Designing a minibinder for a DinB-like protein

How can one small protein cover greasy aromatic and aliphatic patches while satisfying the charged side chains that lie among them? That is the problem posed by this largely helical site on a DinB-like domain-containing protein from candidate division Zixibacteria. All structures and binding outcomes here are computed predictions, and none has been measured.

Target sequence: MDKREELIQKLRQVRSLLLSTTLGLKDKELTQELITDKWALKDILGHVASWEEEFISVIQKFLKEDTPCYGYLIKEENNWSEWNLTEWDRTKNLSFRQTEEQFLKVHEEFIGLIRDLKEEDLELKKLGSWGSESTIEEIILSQIDHEIEHCRQIVEWRQKKNP

Starting binder, 65 residues: MTAREFIVAMMSLDDDPEEAAKWKAYTDEEFDALWEMVKEYVRRLRAKANGDDEPPELDDDDFLL

In silico complex, binder last:
């Protein structure tokens, strides 16, 4: 199995786990009960989708531009927490169904992008919008680790509410 | 930037250096244990959703679409 297929398999595995963490929850539990200081499960899914959209945009620039250029740098313009909050504010009024729909759509777009890469593209190392260099492989691994950490966060919350 | 460093950004830990340092120090074994814990919990959730008392065994291929 080549590296691209290995990464796609991990993305599908972790996404299947993350979606499964919603099983059996009612709309109020999905949209109103806070898992963090301010985010319900719906907000976590929107947040994951927002980062995956950013990663798609950055990878596309890596492929098109010798020296990718961004209108802002997430780290330099604002702390990462401020960027996360701005994206939450943009998406907070979507219903759970609308959020889930975008969450699923962006993931298929990301997987399609990875499938269309050449194997050697994974090692491309360029400046990301976060103000430092990453390889395309590191970006993909970051999404996988991001989703499993949110799985842990949700699982721990559910265990507390139903011990 | 490594995947562990990205976690700081994605989990909004830039104002929590103690938690950020913990995440940066995670070993591959700790991540594997995290995956196994989540898989086991999901196995139980899926069994409950299907009305079963015994969860089905999952492997890596069960998560492919």
């Amino acid at each position: 199995m080549d590296k691209r297929e290995e990464l796609i398999q991990k993305l599908r595995q972790v996404r299947s786990l993350l979606l499964s963490t919603t099983l059996g929850l009612k709309d109020k539990e999905l949209t109103q009960e806070l898992i963090t200081d301010k985010w319900a499960l719906k907000d976590i899914l929107g947040h994951v989708a927002s980062w995956e959209e950013e990663f798609i945009s950055v990878i596309q620039k890596f492929l098109k531009e010798d020296t990718p250029c961004y209108g802002y740098l997430i780290k330099e313009e604002n702390n990462w927490s401020e960027w996360n909050l701005t994206e939450w504010d943009r998406t907070k009024n979507l219903s759970f169904r609308q959020t889930e729909e975008q969450f699923l759509k962006v993931h298929e777009e990301f997987i399609g992008l990875i499938r269309d890469l050449k194997e050697e593209d994974l090692e491309l190392k360029k400046l990301g919008s976060w103000g430092s260099e990453s390889t395309i492989e590191e970006i993909i691994l970051s999404q996988i680790d991001h989703e499993i950490e949110h799985c842990r966060q949700i699982v721990e919350w559910r265990q507390k509410k139903n011990p | 930037m490594t995947a562990r460093e990205f976690i700081v950004a994605m989990m909004s830990l830039d104002d929590d250096p103690e938690e950020a340092a913990k995440w940066k120090a995670y070993t591959d074994e700790e991540f594997d244990a995290l995956w196994e814990m989540v898989k086991e919990y999901v196995r139980r959730l899926r069994a409950k959703a299907n009305g079963d008392d015994e969860p089905p065994e999952l492997d890596d291929d069960d998560f492919l679409l």

The binder's first helix lies against target Trp51, Phe55, Trp80 and Trp130, and its third runs along target Leu17, Ile148 and Val155. Each mutant is made from, and compared with, the working design, meaning the best binder so far. Swaps are always in the binder and are carried forward only where stated.

1. Q: Does F6W + K39L + L64F leave binding intact? A: No, it is predicted to impair binding. Binder Phe6 rests against target Phe55, Trp130 and Ser142, whereas Trp6 leaves all three for Trp80, perhaps because the indole is too bulky for the original spot. Leu39 keeps the contact with target Leu17, and Phe64 loses the one with Gln9. With three swaps together, the cause is uncertain.

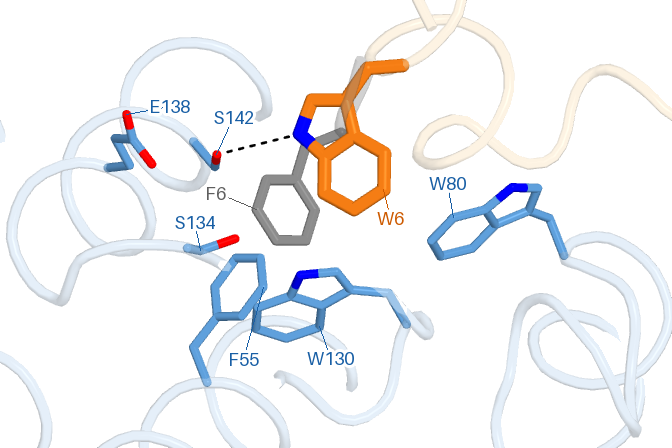
F6W, with the old side chain in gray, the new one in orange, and target residues including Phe55, Trp80, Trp130 and Ser142 in blue. Dashes in these pictures mark polar contacts in a single prediction; the text goes by what most predictions agree on, which may be fewer bonds.

2. Q: Does S12G + Y41F + R44K show enhanced affinity over the working design? A: No, predicted affinity is comparable. Phe41 covers target Val155, Arg158 and Gln159 just as tyrosine does, so the hydroxyl seems dispensable. Gly12 gives up a hydrogen bond to target Asn84, and neither side chain at position 44 settles on the target.

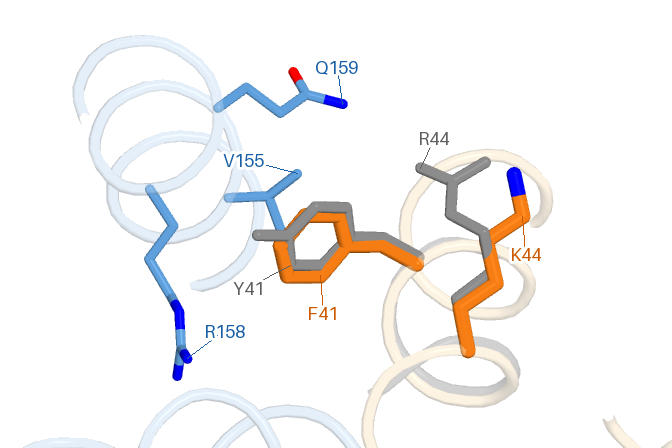
Y41F and R44K, shown with target Val155, Arg158 and Gln159.

3. Q: The claim is that A3S + V8F + K22R binds better than the working design. Agree or disagree? A: Agree, it is predicted to bind better. Ser3 trades alanine's contact with target Leu141 for a hydrogen bond to Asp145, a natural pairing of hydroxyl and carboxylate. Arg22 forms a salt bridge with target Glu156, though it also lies against the like-charged Arg152. Position 8 still has no lasting contact. No swap can take sole credit, and all three enter the working design.

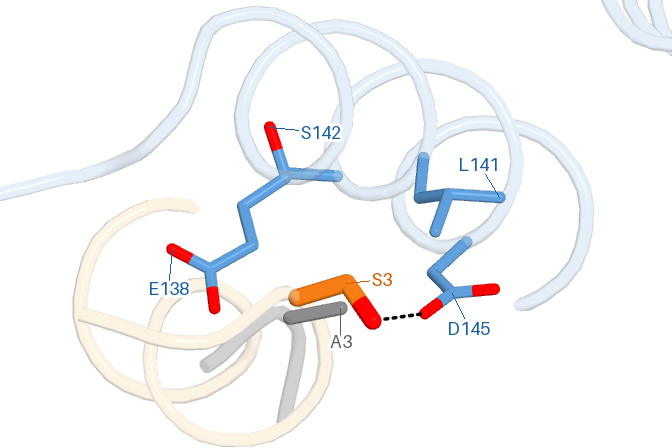
A3S, shown with target Glu138, Leu141, Ser142 and Asp145.

4. Q: Briefly, what does M11I + E19I + K39L + F63H do to binding? A: It impairs predicted binding. Binder Met11 spans target His146 and His150, while the shorter, branched Ile11 reaches only His146. Ile19 cannot keep glutamate's salt bridge to target Arg152. Either loss could matter. Leu39 stays on target Leu17, and His63 sheds contacts that are already faint.

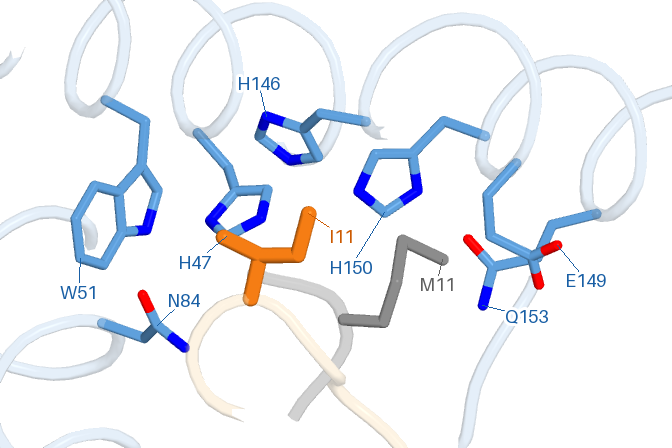
M11I, shown with target residues including His146, Glu149 and His150.

5. Q: Would F8V + R22K + F31Y + Y41V likely compromise the binder's hold? A: Unlikely; the modelled hold stays about the same. Lys22 loses the salt bridge to target Glu156, Tyr31 keeps Asp145 but leaves Ile148, and Val41 retains only Val155. Val8 grazes target Trp80. Since reversing two swaps from mutant 3 has no evident cost here, Ser3 may be the useful one, although the other changes blur that inference.

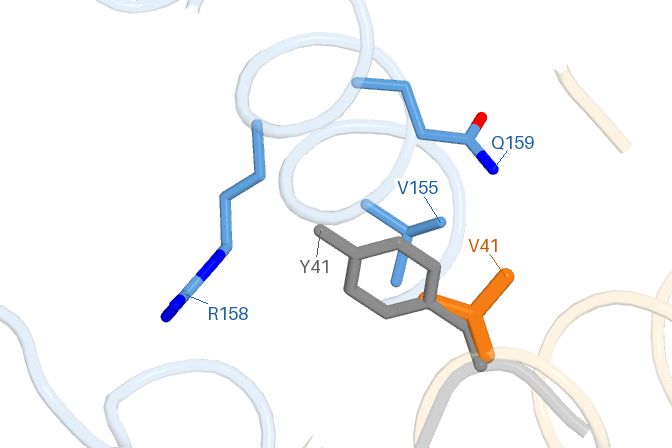
Y41V, shown with target Val155, Arg158 and Gln159.

6. Q: Is L13Q something I'd regret ordering, binding-wise? A: Not really; predicted binding is essentially unchanged. Binder Leu13, in a loop, leans on target Trp39 and His47. Gln13 keeps Trp39 and hydrogen-bonds to Thr36. Elsewhere, binder Asp15 gains contacts with target Asn79 and Ser81, while binder Glu19 loses its salt bridge. The gains and losses plausibly cancel.

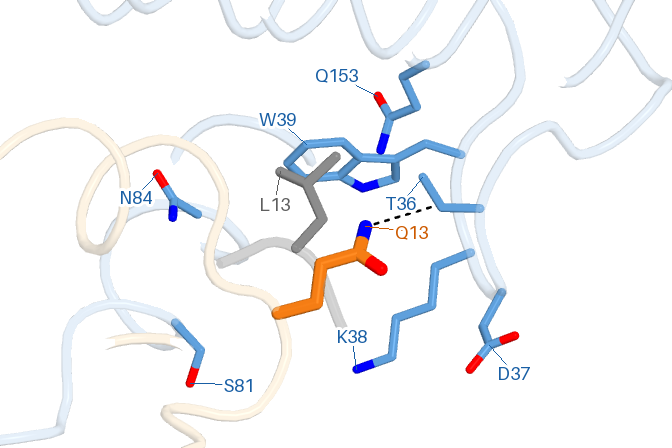
L13Q, shown with target residues including Thr36, Trp39 and Ser81.

7. Q: Does D14T + E19Y + L34F leave binding intact? A: No, predicted binding is severely impaired. In the working design, Glu19 pairs with target Arg152, Leu34 sits against Ile148 and Arg152, and Asp14 only brushes Thr36. The mutant cannot be placed reliably on the target, so there are no new contacts to explain the drop or single out a swap.

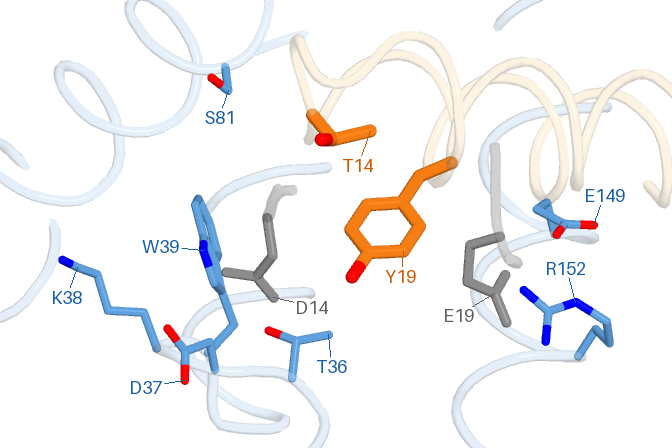
E19Y and D14T, with the mutant overlaid on the working design's pose, shown with target residues including Thr36, Glu149 and Arg152.

8. Q: Does S3L + W35V + L45Q show enhanced affinity over the working design? A: No, computed affinity is greatly diminished. Binder Trp35, on the third helix, spreads across target Gln13, Val14, Leu17, Ile144 and Ile148, but the small Val35 reaches only Leu17 and Ile148. Leu3 loses the hydrogen bond to target Asp145 and meets Trp130, Glu138 and Ser142, while Gln45 hardly reaches Arg158. Lost hydrophobic cover and the missing bond probably both contribute.

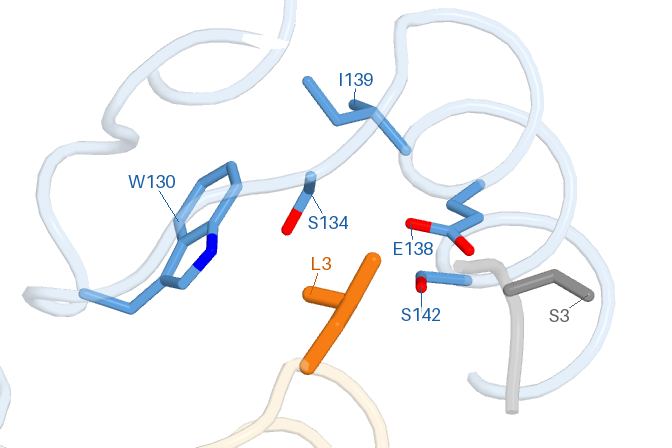
S3L, with the old binder overlaid on the new pose, shown with target residues including Trp130, Glu138 and Ser142.

9. Q: The claim is that F6M + A9P + F31Y + L34D binds better than the working design. Agree or disagree? A: Agree, its modelled binding is better. Flexible Met6 keeps target Trp130 and Ser142 and also reaches Trp51 and Phe55. Pro9 stays on target Trp80, and its backbone hydrogen-bonds to Asn84. Tyr31 adds a hydrogen bond to target Asp145. Asp34 leaves target Ile148 and forms a salt bridge with Arg152, despite the like-charged Glu149 nearby. The four share the credit and join the working design.

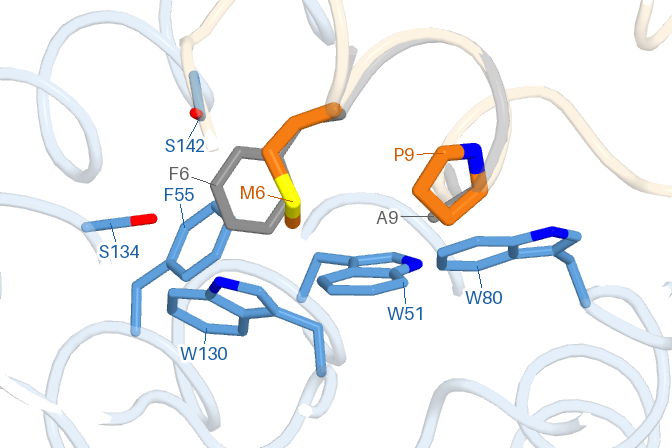
F6M and A9P, shown with target residues including Trp51, Phe55, Trp80 and Trp130.

10. Q: Briefly, what does R4E + I7R + M11F do to binding? A: It is predicted to impair it. Glu4 forfeits arginine's salt bridge to target Asp145, and Arg7 loses isoleucine's packing against Asp145 and Glu149. Position 11 moves from target Glu149 and His150 to Trp51, Phe55, Ser142 and His146. Binder Met1 also loses its backbone hydrogen bonds to target Glu133 and Ser134, suggesting that the first helix sits less well.

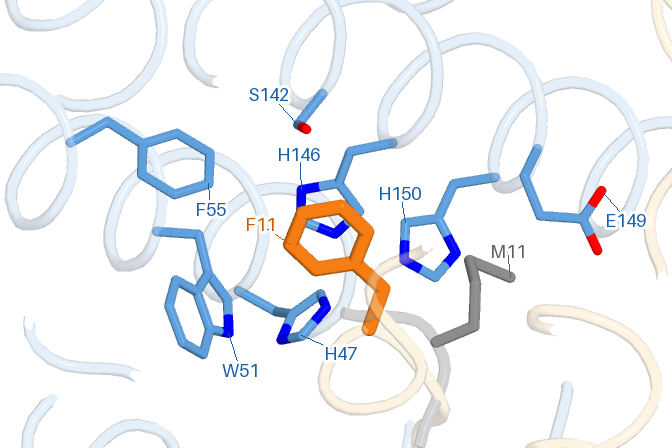
M11F, shown with target residues including Trp51, Phe55, His146 and His150.

11. Q: Would M10L + Y31Q + D34Q likely compromise the binder's hold? A: Yes, the hold is expected to weaken. Binder Met10 nestles among target Trp51, Phe55, Ser142 and His146. In a shifted pose, Leu10 keeps only Trp51 of these and meets Ile74, Lys75 and Glu76. Gln31 loses the bond to target Asp145, Gln34 exchanges the Arg152 salt bridge for a hydrogen bond to Glu149, and binder Met1 comes loose. The blame cannot be divided among the swaps.

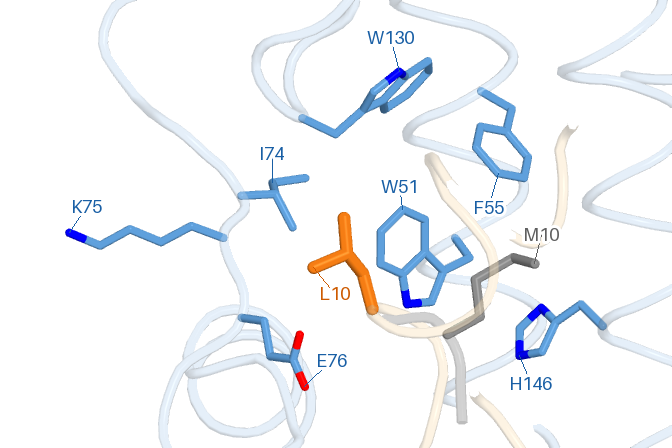
M10L, shown with target residues including Trp51, Phe55, Ile74 and His146.

12. Q: Is R4Y something I'd regret ordering, binding-wise? A: Probably; predicted binding gets worse. Tyr4 touches target Asp145, but a neutral ring cannot replace arginine's salt bridge. Binder Met1 again loses target Trp130, Glu133 and Ser134. This lone swap suggests that the charge pair helps seat the start of the first helix.

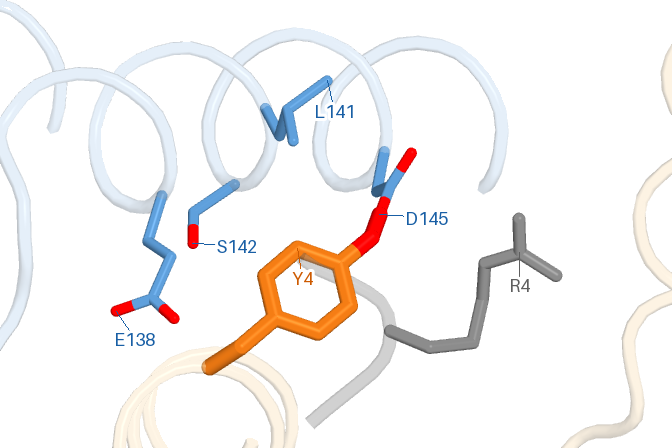
R4Y, with the old binder overlaid on the new pose, shown with target Glu138, Leu141, Ser142 and Asp145.

13. Q: Does L45Y leave binding intact? A: Yes, modelled binding is essentially untouched. Binder Leu45 lies on target Leu23 and Arg158. Tyr45 leaves Arg158 but adds a hydrogen bond to the Leu23 backbone. That gain may be offset elsewhere, as binder Asp34 loses its salt bridge and binder Arg46 its bonds to target Ser16.

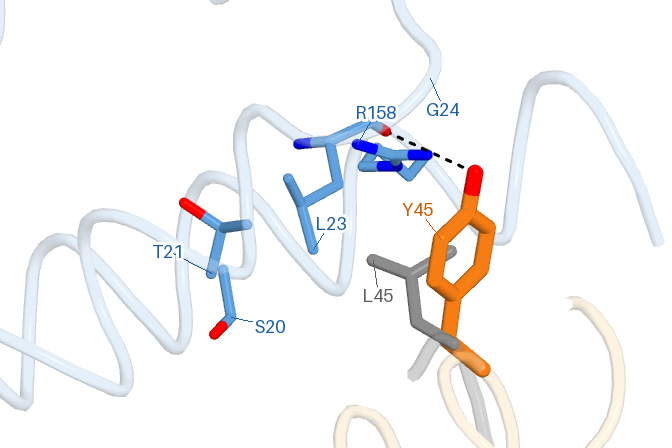
L45Y, shown with target residues including Ser20, Leu23 and Arg158.

14. Q: Does P9I show enhanced affinity over the working design? A: Yes, predicted affinity is enhanced. Ile9 keeps the contact with target Trp80 and the backbone bond to Asn84, and it extends to Trp51. The backbone of binder Met10 also bonds to target Asn84. The larger hydrophobic side chain probably fills the space by the two tryptophans better, and it may suit the helix more than proline. Ile9 enters the working design.

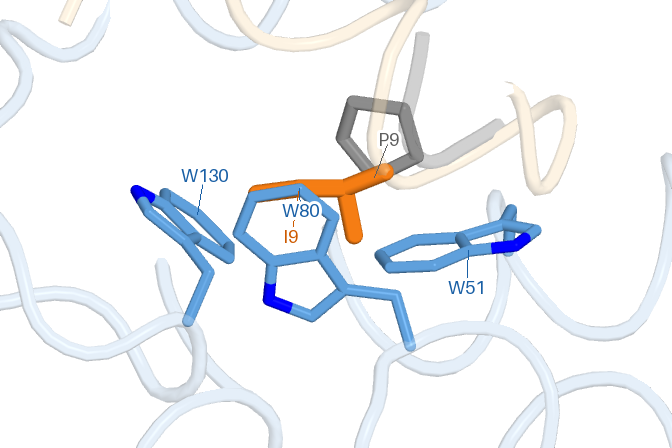
P9I, shown with target Trp51, Trp80 and Trp130.

15. Q: The claim is that M1N + R46N + F63Q binds better than the working design. Agree or disagree? A: Disagree; it is predicted to bind worse. Asn1 loses methionine's contact with target Ser132 and its backbone bonds to Glu133 and Ser134. The short Asn46 drops arginine's hydrogen bonds to target Ser16 and Ser20, and Gln63 leaves Gln13 and Leu17. Any of these separate losses could be responsible.

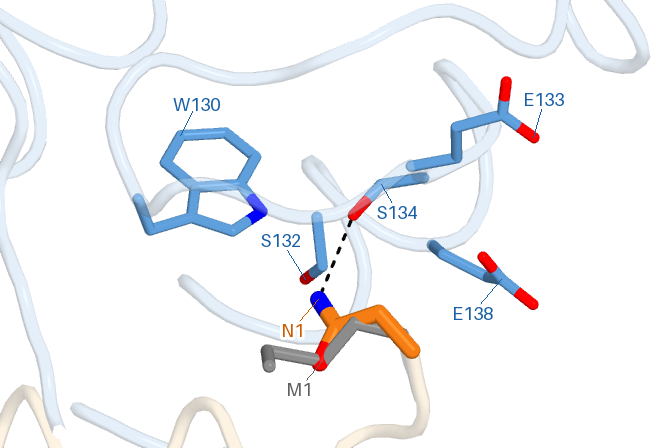
M1N, shown with target residues including Ser132, Glu133 and Ser134.

16. Q: Briefly, what does S3A + R22N + Y31F + L64D do to binding? A: It sharply impairs computed binding. Ala3 and Phe31 each lack a hydroxyl that bonds to target Asp145, and the binder changes position. Leaving that carboxylate without both partners is a plausible cause, though not an isolated one. Asn22 and Asp64 make no lasting contact, whereas Arg22 lies near target Arg152 and Leu64 brushes Gln9.

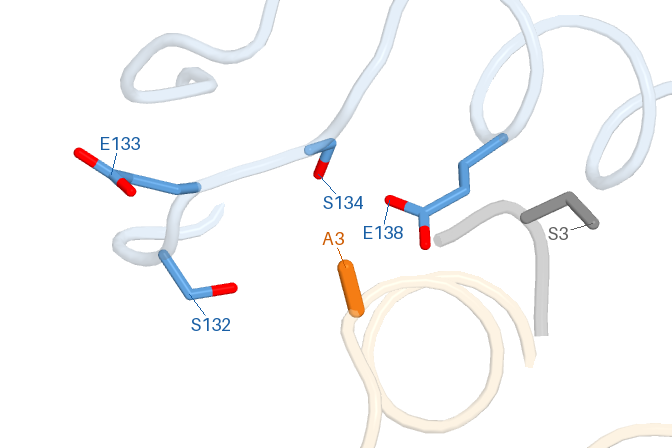
S3A, with the old binder overlaid on the new pose, shown with target Ser132, Glu133, Ser134 and Glu138.

17. Q: Would R22N alone likely compromise the binder's hold? A: Yes, the predicted hold weakens. Binder Arg22, on the second helix, sits near the like-charged target Arg152, so removing it might look helpful, and Asn22 has no stable partner. These local contacts do not explain the result. Farther off, binder Met10 loses its bond to target Asn84 and binder Asp14 approaches target Asp37, so the effect may be indirect.

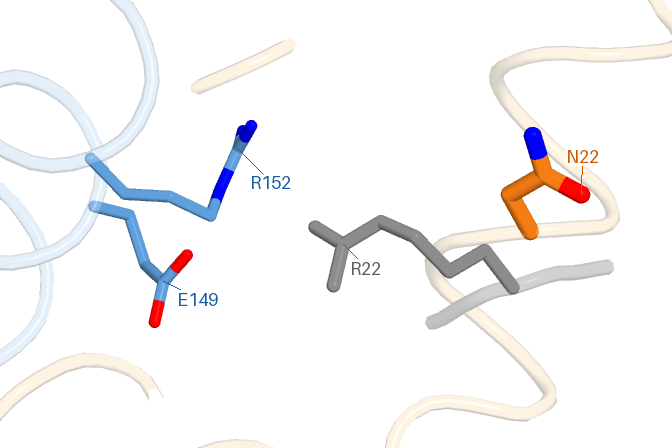
R22N, shown with target Glu149 and Arg152.

18. Q: Is W35Y + R46G + L64R something I'd regret ordering, binding-wise? A: Probably; predicted binding gets far worse. Tyr35 keeps target Gln13, Leu17 and Ile148 but misses Val14. Gly46 loses the bonds to target Ser16 and Ser20 and may loosen its own helix. Arg64 finds no partner, and binder Tyr31 loses its bond to target Asp145. As in mutant 8, a smaller residue 35 accompanies a large drop, again alongside other swaps.

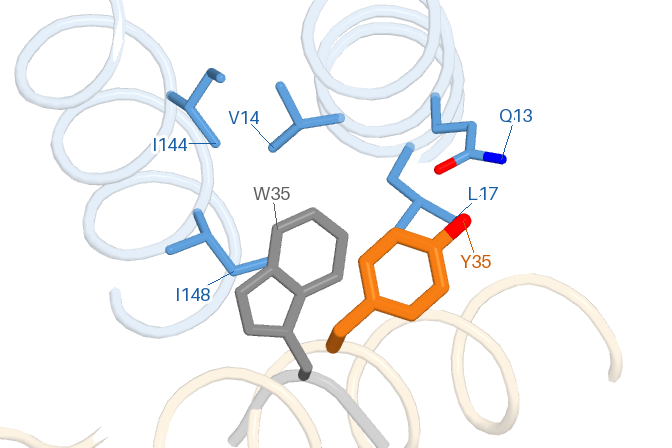
W35Y, shown with target Gln13, Val14, Leu17, Ile144 and Ile148.

19. Q: Does T2A + M11H + Y31H leave binding intact? A: No, modelled binding is severely impaired. His11 retains methionine's neighbours, target His146, Glu149 and His150. His31 still bonds to target Asp145 but leaves Ile148. Ala2 gains target Leu141, Ser142 and Asp145, while binder Met1 comes off the target strand. The contacts only partly explain so large a drop; the more polar histidines may be costly to bury.

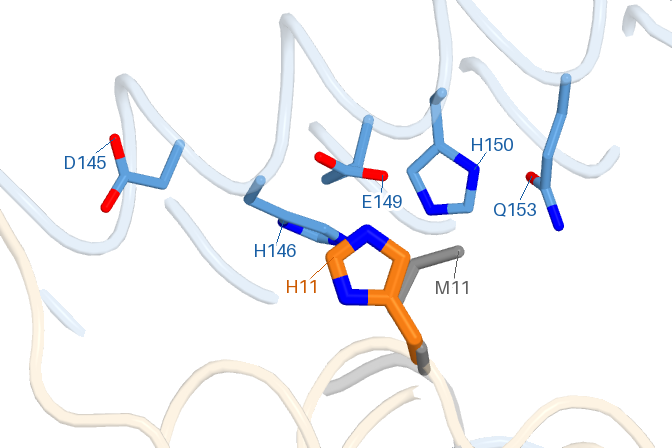
M11H, shown with target residues including His146, Glu149 and His150.

The best design overall is mutant 14, which is predicted to bind far better than the starting binder and has a confidently modelled interface. Relative to the start, it carries A3S + F6M + V8F + A9I + K22R + F31Y + L34D.

Final sequence: MTSREMIFIMMSLDDDPEEAARWKAYTDEEYDADWEMVKEYVRRLRAKANGDDEPPELDDDDFLL

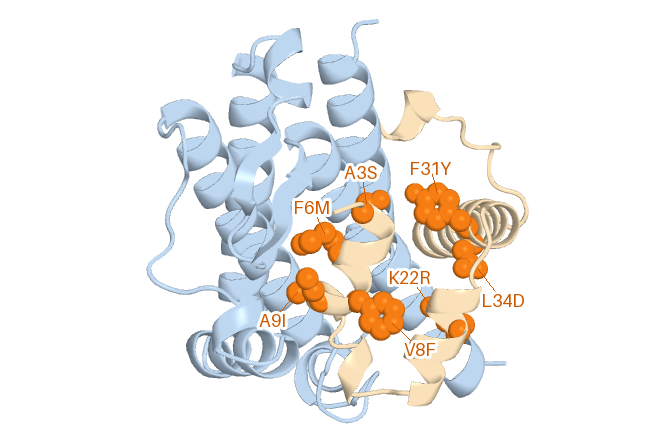
The whole final complex, with the target in pale blue, the binder in pale orange, and side chains that differ from the start as orange spheres.

What does this target want from a binder? At its aromatic patch of Trp51, Phe55, Trp80 and Trp130, the predictions favor non-aromatic hydrophobic side chains: binder Met6, Ile9 and Met10, with Ile7 and Met11 beside target His146. Of these, only Ile9 is supported by a single swap. On the third helix they favor the broad Trp35 and the small Val38 over target Leu17 and Ile148, and a long hydrogen-bond donor, Arg46, reaching target Ser16 and Ser20.

Between the patches, the predictions favor giving target Asp145 polar partners, namely hydroxyls at binder Ser3 and Tyr31. They also favor keeping binder Arg4 and Arg22, although neither forms a salt bridge in the final model, and holding the backbone of binder Met1 against target Glu133 and Ser134. Binder positions 12, 13, 41 and 44 appear tolerant of the swaps tried, and 45 accepts tyrosine. The predictions argue against shrinking binder residue 35, placing tryptophan at 6, replacing Met10 or Met11, stripping target Asp145 of its partners, or dislodging the binder's N-terminus, though most of these cautions rest on swaps made in combination.